# Side-chain changes in an antibody Fv against AF_0905

A surface that mixes acids, bases and nonpolar groups poses a chemical problem: a binder must cover the nonpolar parts without stranding a charge or meeting it with one of the same sign. The site on UPF0292 protein AF_0905 from Archaeoglobus fulgidus presented such a mixture to an antibody Fv. Nothing was measured in the laboratory; all structures and effects on binding were computed.

Target sequence: MEDYKPFFEAIDELKEKSENGWVVVVEGKKDVRSLRAIGVSGEIVVFTGYASTADTLKDRKVIILTDSDAKGMEIEKGLVEALKTYGKIPDVEIKRKIFSNVRKEISKVEEISAFYEKISGIEL

Starting Fv: VH: EVQLVQSGAEVKKPGSSVKVSCKASGGTFSDYAISWVRQAPGQGLEWMGRIIPIFGDANYAQKFQGRVTITADESTSTAYMELSSLRSEDTAVYYCARESYYDSSGRYYFDYWGQGTLVTVSS VL: NFMLTQPHSVSESPGKTVTISCTRSSGSIADNYVKWYQQRPGSAPTTVIYEDNQRPSGVPDRFSGSIDSSSNSASLTISGLKTEDEADYYCQSYDSSTYHWVFGGGTKLTVL

Folding the sequences together gives this model.
């Protein structure tokens, strides 16, 4: 539990922002299922392309939660740049906080729910 | 329907350059990365590089760094690959391919390929 | 960076099963998703497997993919072989250290 305190605090921050109108962007439907399982209740949008996703989100508060691997970082960089054209600065820090202390165990958003169960002992 | 239509075959002399075009239709051009892949006669597929059109940033395989330039024109939905200082071993079919999301998993692969452009380098 | 090694050729009779291997030279095969492409003579490649074991729409369920971490390899398995399956097959993965796509050397499948 103490070794994973930053992970749980980041998950709590994610859930709180989601409840307060922040939209979470993920790479796929398995990521949506994972986040719902741990209690993320607000709007979740699946990335469908840089321009299309940014246009959908241009008037919203956005958290980018793509995988913590090279491809996920490429998507994040691209979506940050696309939203910049609308004067929007998405939150990319929650992803960093979630994965920073668990990178040895998981790198994908779809893995979060099973990992959460494993280290918390809570059945989801 | 999504289509990638490439420019026609070319015959080039060693030391010259070639620029192959790849026009996308049936989708949102700025949503996807475009990769270039070549295949020498009787050989396998070789990734050359990729562009993400919304940025204009390109990423090149080490083998082609310094000889390849990949660009995109959003207004015409067209990507370009230019290969300079051509040699006989550059004789190949050059493909463009779109890197896209597919189905409920939301993961990446080359979902659409151009028809290929034969570039022949001969003296 | 790494290489993906495939057998140069494989052959099998119609109705039988063939497996094509794809071995990663360094780092773990499980680090990035593996894709498989089919290429018939004179045609552009098409995707038959993505995310290690998923099929695009329209690809028959006799095509399957798997990962074996102990041998550091991926496999494409084609059951119920048909003469139309005769083609070249390429595996592909992503090199996270360079942000580059890597193709295997390709395997020529002959259906006798």
């Amino acid at each position: 539990m103490e070794d994973y305190k930053p992970f749980f605090e980041a998950i709590d921050e994610l859930k709180e922002k989601s409840e307060n109108g922040w939209v979470v962007v993920v790479e796929g439907k398995k990521d949506v299922r994972s986040l719902r399982a741990i209690g993320v209740s607000g709007e979740i949008v699946v990335f469908t392309g840089y321009a299309s996703t940014a246009d959908t989100l241009k008037d919203r508060k956005v958290i980018i939660l793509t995988d913590s691997d090279a491809k996920g970082m490429e998507i994040e960089k691209g979506l940050v740049e696309a939203l910049k054209t609308y004067g929007k600065i998405p939150d990319v820090e929650i992803k960093r906080k979630i994965f920073s202390n668990v990178r040895k165990e998981i790198s994908k958003v779809e893995e979060i729910s099973a990992f959460y169960e494993k280290i918390s002992g809570i059945e989801l | 329907e999504v289509q990638l239509v490439q420019s026609g075959a070319e015959v080039k002399k060693p030391g010259s350059s070639v620029k192959v075009s790849c026009k996308a239709s049936g989708g949102t051009f700025s949503d996807y990365a475009i990769s270039w892949v070549r295949q020498a006669p009787g050989q396998g597929l070789e990734w050359m590089g990729r562009i993400i059109p919304i940025f204009g940033d390109a990423n090149y395989a080490q083998k082609f760094q310094g000889r390849v330039t990949i660009t995109a024109d959003e207004s015409t939905s067209t990507a370009y690959m230019e290969l300079s200082s051509l040699r006989s071993e550059d004789t190949a079919v050059y493909y463009c391919a779109r890197e896209s999301y597919y189905d409920s998993s939301g993961r990446y692969y080359f979902d659409y390929w151009g028809q290929g452009t034969l570039v022949t380098v001969s003296s | 960076n790494f290489m993906l090694t495939q057998p140069h050729s494989v052959s099998e009779s119609p109705g039988k099963t063939v497996t094509i291997s794809c071995t990663r030279s360094s780092g773990s095969i499980a680090d990035n998703y593996v894709k498989w492409y089919q290429q018939r003579p004179g045609s552009a490649p098409t995707t038959v497997i993505y995310e290690d074991n998923q099929r695009p729409s329209g690809v028959p369920d006799r095509f399957s993919g798997s990962i074996d971490s102990s041998s550091n390899s991926a496999s494409l398995t084609i059951s119920g072989l048909k003469t139309e399956d005769e083609a070249d097959y390429y595996c592909q993965s992503y090199d996270s250290s360079t942000y580059h796509w890597v193709f295997g050397g390709g395997t020529k499948l002959t259906v006798l």

Residues were numbered sequentially along each chain, and binder residues are marked VH or VL.

## 1. VH D31I/Y32Q/Y101I

With VH D31I/Y32Q/Y101I, predicted binding remained as poor as at the start. The changes removed an acid and a ring from CDR-H1 and another ring from CDR-H3. Neither Fv could be placed reliably on the target, and the starting design was retained.

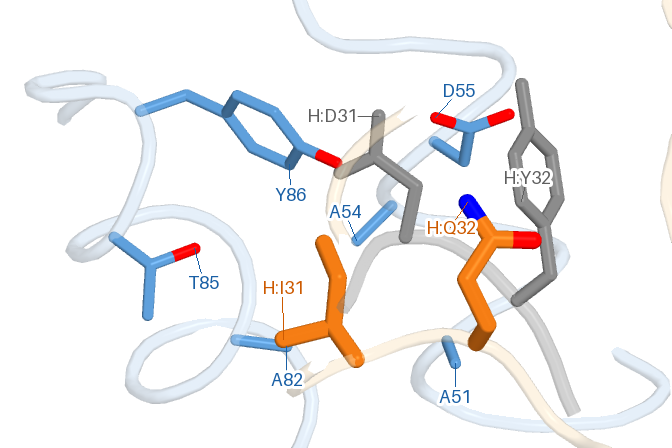
VH D31I/Y32Q near target A51, D55 and Y86, with the old binder laid onto the new pose (old side chains gray, new ones orange, target residues blue). Each close-up shows one of several predicted models, with close polar atoms joined by dashes; the description keeps to bonds found in a majority of the models.

## 2. VH Y102T/D103V/S104T

VH Y102T/D103V/S104T left predicted binding unchanged. Three consecutive β-branched residues in CDR-H3 yielded no dependable binding mode and were not kept.

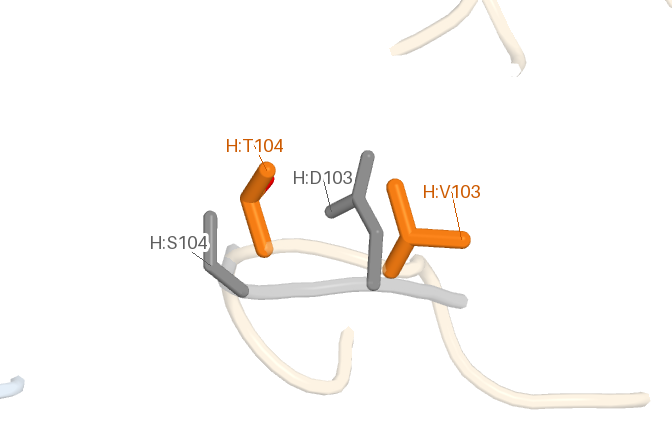
VH D103V/S104T, with the old binder overlaid on the new pose.

## 3. VH S100G/D103E/S105G

VH S100G/D103E/S105G produced a large predicted gain and became the best design so far. The Fv now adopted a defined pose, although the new CDR-H3 residues made little contact. VH G100 had no persistent partner, VH E103 grazed target G28, and VH G105 grazed target G28 and E110.

Glycine permits backbone conformations that serine disfavors, so the loop may have found a shape that let its other residues engage. The three contributions could not be separated.

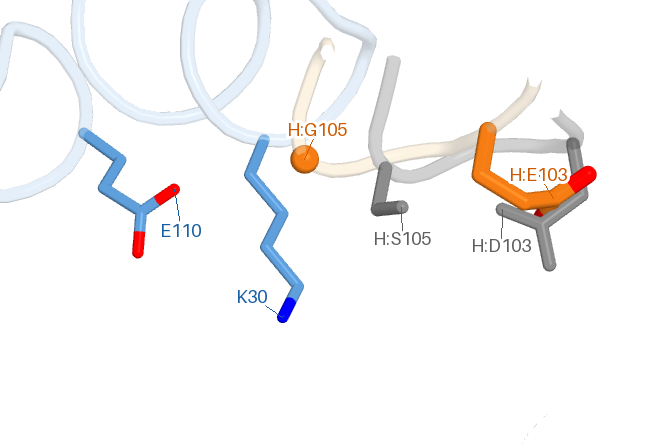
VH D103E/S105G with target K30 and E110.

## 4. VH A33H/F55Y

VH A33H/F55Y was predicted to be tolerated, without benefit, and was not adopted. In CDR-H1, VH H33 packed against and hydrogen-bonded to target Y50, where alanine had made no lasting contact. In CDR-H2, VH Y55 preserved the phenylalanine's packing on target K77, G78 and E81 and added a hydrogen bond to the target E74 backbone. Losses elsewhere, including a backbone hydrogen bond between VH S104 and target K29, may have offset these additions.

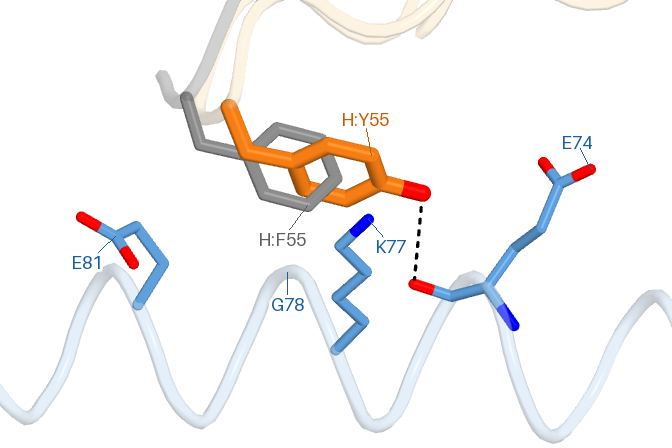
VH F55Y with target E74, K77, G78 and E81.

## 5. VH F55Y/D57E

The variant carrying VH F55Y/D57E was predicted to bind far more weakly and was discarded. VH F55 had rested on the target helix bearing K77, and VH D57 had formed a salt bridge with that lysine; afterward, no reliable pose remained. Both changes were conservative and the tyrosine had been tolerated in variant 4, so the contacts did not explain the loss.

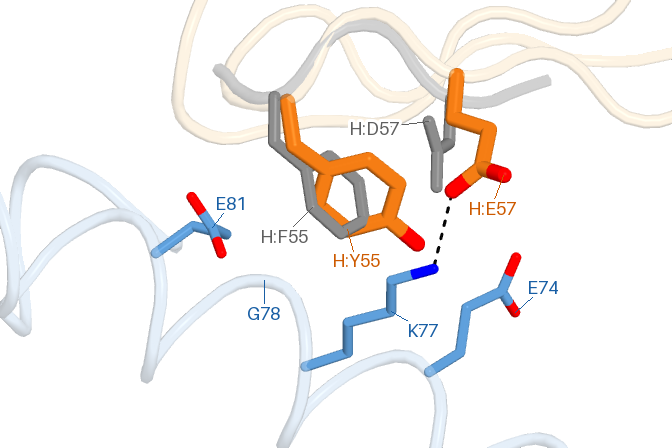
VH F55Y/D57E with target E74, K77, G78 and E81.

## 6. VH F55Y/E103G/G106R

Predicted binding was essentially unchanged by VH F55Y/E103G/G106R. In CDR-H3, VH G106 had made a backbone hydrogen bond to target K71. The arginine instead formed salt bridges with an acidic cluster of target E27, D31, D67 and E110. VH Y55 packed as phenylalanine had, and VH G103 gave up a marginal contact.

The new charge also lay near target K71, while VH R107 lost its salt bridge to target E27 and VH S104 lost backbone hydrogen bonds to target K29 and K30. These costs plausibly cancelled the benefit, and variant 3 remained the best design so far.

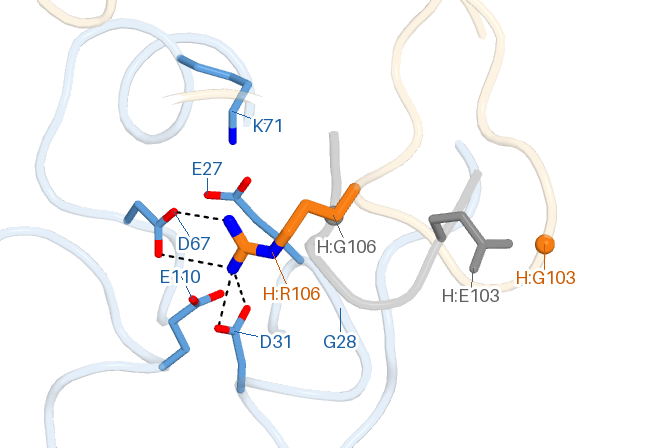
VH E103G/G106R with target E27, D31, D67, K71 and E110.

## 7. VH A33H/F55Y/G106R/Y108W

VH A33H/F55Y/G106R/Y108W slightly improved predicted binding, and all four changes were carried forward. VH H33 again bonded to target Y50, VH Y55 lay on the helix, and VH R106 reached the acidic cluster. In CDR-H3, VH Y108 had packed against target F47 and K71, whereas the larger tryptophan spanned target F47 and Y50.

Enclosing target Y50 with rings from two loops may have helped, although some backbone hydrogen bonds were lost elsewhere. The tryptophan was the only previously untried change, but the combination was also new, so it could not take sole credit.

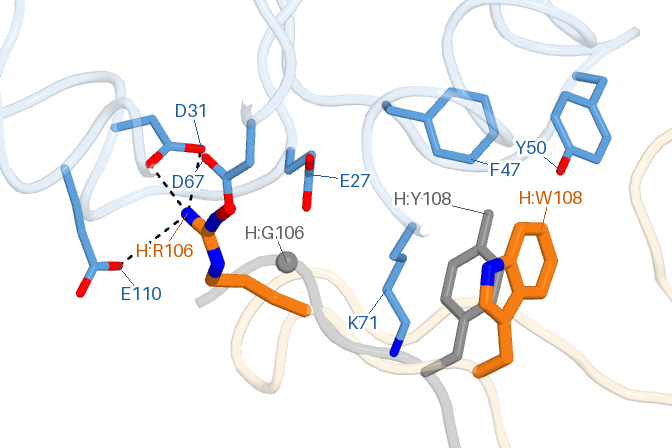
VH G106R/Y108W with target E27, D31, F47, Y50, D67 and E110.

## 8. VH D57E/N59Y

VH D57E/N59Y was expected neither to help nor to hurt. The longer acid at VH 57 maintained the salt bridge to target K77, and VH Y59, like the asparagine before it, only brushed target E74. These CDR-H2 changes added size without finding new partners and were set aside.

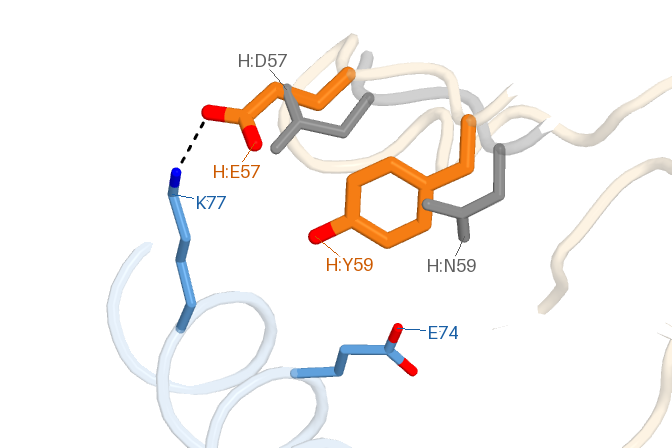
VH D57E/N59Y with target E74 and K77.

## 9. VH R107D and VL H100G

Combining VH R107D with VL H100G gave a predicted gain, and this variant became the best design so far. VH R107 had held a positive charge near target K71, and aspartate replaced that repulsion with a salt bridge. VL 100, in CDR-L3, made no sustained contact as either residue.

The charge reversal was the likelier cause, although it was not tested alone. The gain came even though VH R106 lost its bridge to target E27 and VL K35 now sat close to target K71.

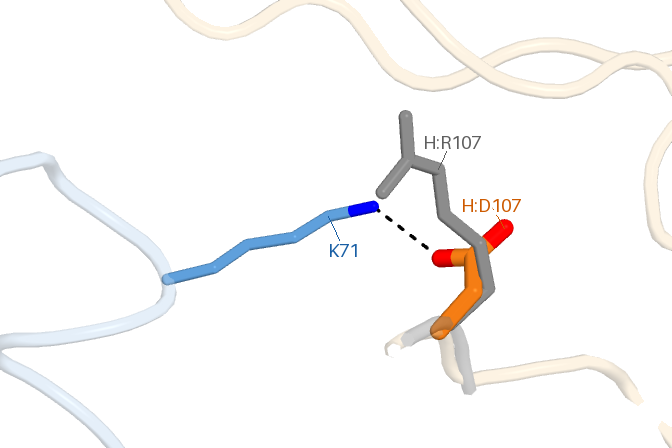
VH R107D with target K71.

## 10. VH N59Y and VL N32D/T98L

VH N59Y together with VL N32D/T98L made no appreciable difference to predicted binding. In CDR-L1, VL D32 turned a glancing contact with target K71 into a salt bridge. VH Y59 still only skimmed target E74, and VL 98 remained uninvolved. The lysine already had VH D107 as a partner, so a second acid may have added little. None of the changes was kept.

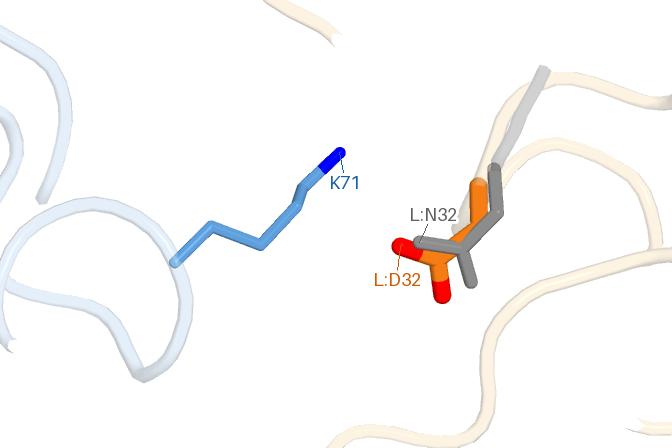
VL N32D with target K71.

## 11. VH D57E

On its own, VH D57E was predicted to be neutral and was not retained. Either acid paired with target K77, whose flexible side chain presumably accommodated the extra methylene. VH R106 regained its bridge to target E27 without evident benefit.

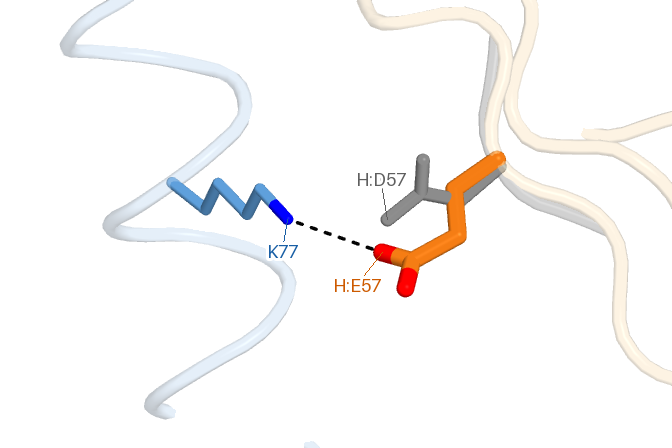
VH D57E with target K77.

## 12. VH D31L

The single change VH D31L caused a large predicted loss and was rejected. This CDR-H1 aspartate had packed against target G49 and S52 and hydrogen-bonded to the backbone of target Y50, A51 and S52, as well as to the serine side chain. With leucine, the Fv no longer had a well-defined placement.

Those target residues lay at the start of a helix, where exposed backbone NH groups typically favor a carboxylate. The aspartate probably capped the helix, a role that leucine, similar in shape but nonpolar, could not fill.

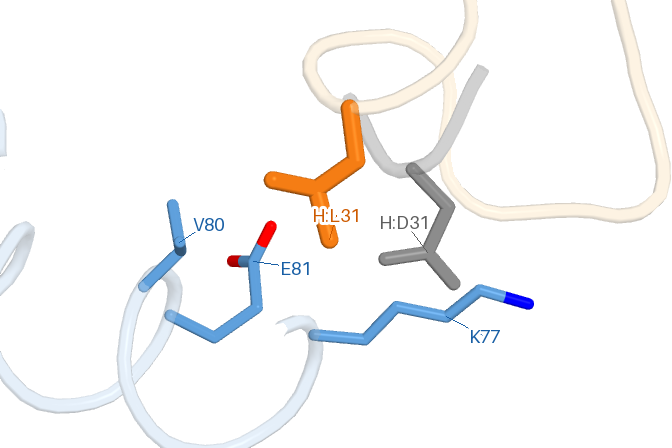
VH D31L with target K77, V80 and E81, the old binder overlaid on the new pose.

## 13. VH D57E and VL N32D

Pairing VH D57E with VL N32D left predicted binding about level. VH E57 preserved the bridge to target K77, VL D32 added one to target K71, and VH R106 recovered its own to target E27. Additional ion pairs were again insufficient, perhaps because they only repaid the cost of removing water from the charges. Variant 9 remained the best design so far.

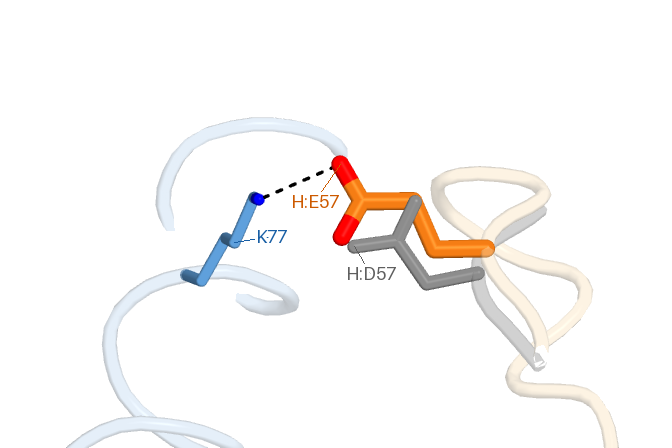
VH D57E beside target K77.

## 14. VH D57E/E103G and VL N32D

With VH D57E/E103G and VL N32D, the Fv was predicted to bind more tightly, and all three changes were adopted. The two acids paired with target K77 and K71 as in variant 13, which differed only in lacking VH E103G. That comparison credited the glycine in this background, although it had brought no gain among the changes of variant 6.

Neither residue at VH 103 held a steady contact here, so the contacts offered no explanation. Glycine may have eased the loop's conformation or removed an unhelpful charge from an increasingly acidic binder.

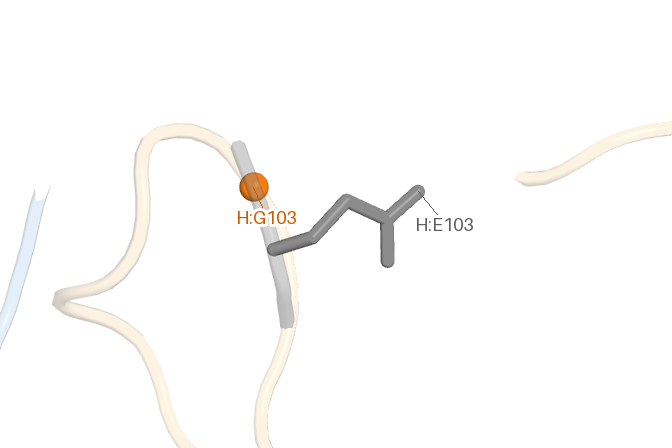
VH E103G in close-up.

## 15. VH I54Y/N59Y/S104D

VH I54Y/N59Y/S104D brought neither a predicted gain nor a loss and was not carried forward. In CDR-H2, VH I54 had packed against target Y50, G78 and A82; tyrosine left the glycine and extended to target A51, E81 and T85. VH D104 kept the serine's backbone hydrogen bond to target K29 and added a salt bridge, while VH Y59 found no stable partner.

Meanwhile, VH Y55 lost contact with target G78 and VL D32 lost its bridge to target K71. The interface appeared to have traded some contacts for others.

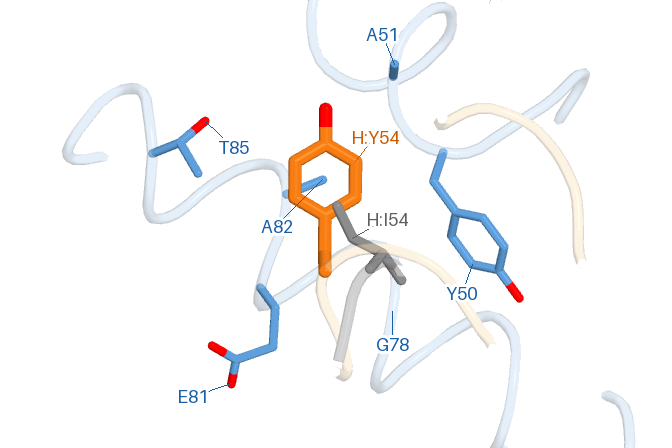
VH I54Y with target Y50, A51, G78, E81, A82 and T85.

## 16. VH H33V

VH H33V reduced predicted binding, so the histidine was retained. It had both packed against target Y50 and hydrogen-bonded to it, whereas valine scarcely reached the ring. VL Y99 also lost its packing on target E74. The position seemed to favor a longer, hydrogen-bonding side chain in this background, even though introducing histidine in variant 4 had given no net gain.

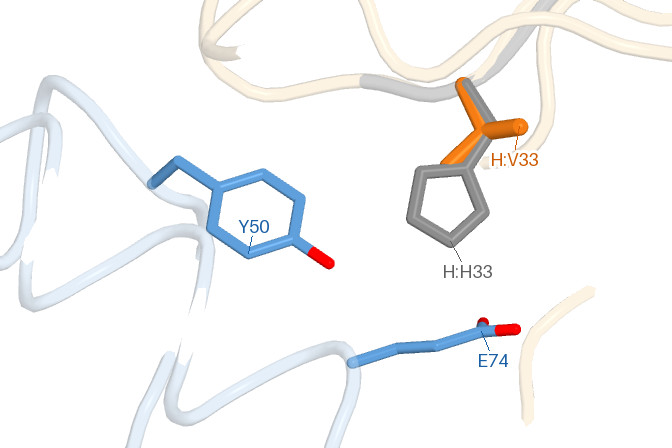
VH H33V with target Y50 and E74.

## The final design and what the target favored

Variant 14 was the best design overall, with a confidently modelled interface and far better predicted binding than the start. It carried VH A33H/F55Y/D57E/S100G/D103G/S105G/G106R/R107D/Y108W and VL N32D/H100G.

Final Fv: VH: EVQLVQSGAEVKKPGSSVKVSCKASGGTFSDYHISWVRQAPGQGLEWMGRIIPIYGEANYAQKFQGRVTITADESTSTAYMELSSLRSEDTAVYYCAREGYYGSGRDWYFDYWGQGTLVTVSS VL: NFMLTQPHSVSESPGKTVTISCTRSSGSIADDYVKWYQQRPGSAPTTVIYEDNQRPSGVPDRFSGSIDSSSNSASLTISGLKTEDEADYYCQSYDSSTYGWVFGGGTKLTVL

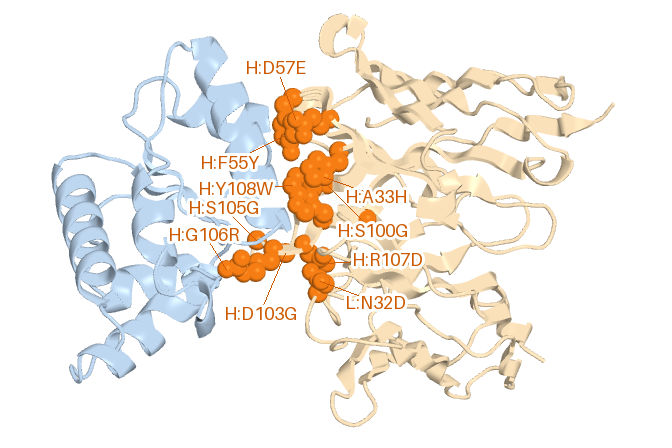
The final complex, with the target pale blue, the binder pale orange and side chains that differ from the start as orange spheres.

The predictions most clearly favored an aspartate at VH 31 against the target Y50–S52 backbone and a hydrogen-bonding ring at VH 33 against target Y50. Around these, the favored designs covered target F47, Y50 and I75 with the aromatic VH Y101 and W108, and laid VH I52, I54 and Y55 along the target E74–A82 helix.

They also matched charge locally, although these pairings were not tested singly for their contribution. Arginine at VH 106 faced the acidic cluster, VH R50 paired with target E74, either acid at VH 57 met target K77, and acids at VH 107 and VL 32 met target K71. VL Y94 and Y99 added contacts around target E74, and glycines at VH 100, 103 and 105 accompanied predicted gains, probably through loop shape.

The predictions argued against aliphatic replacements at VH 31 and 33 and, less directly, against a positive charge at VH 107. Extra bulk at VH 54 or 59 showed no predicted advantage, and more salt bridges did not by themselves mean tighter predicted binding.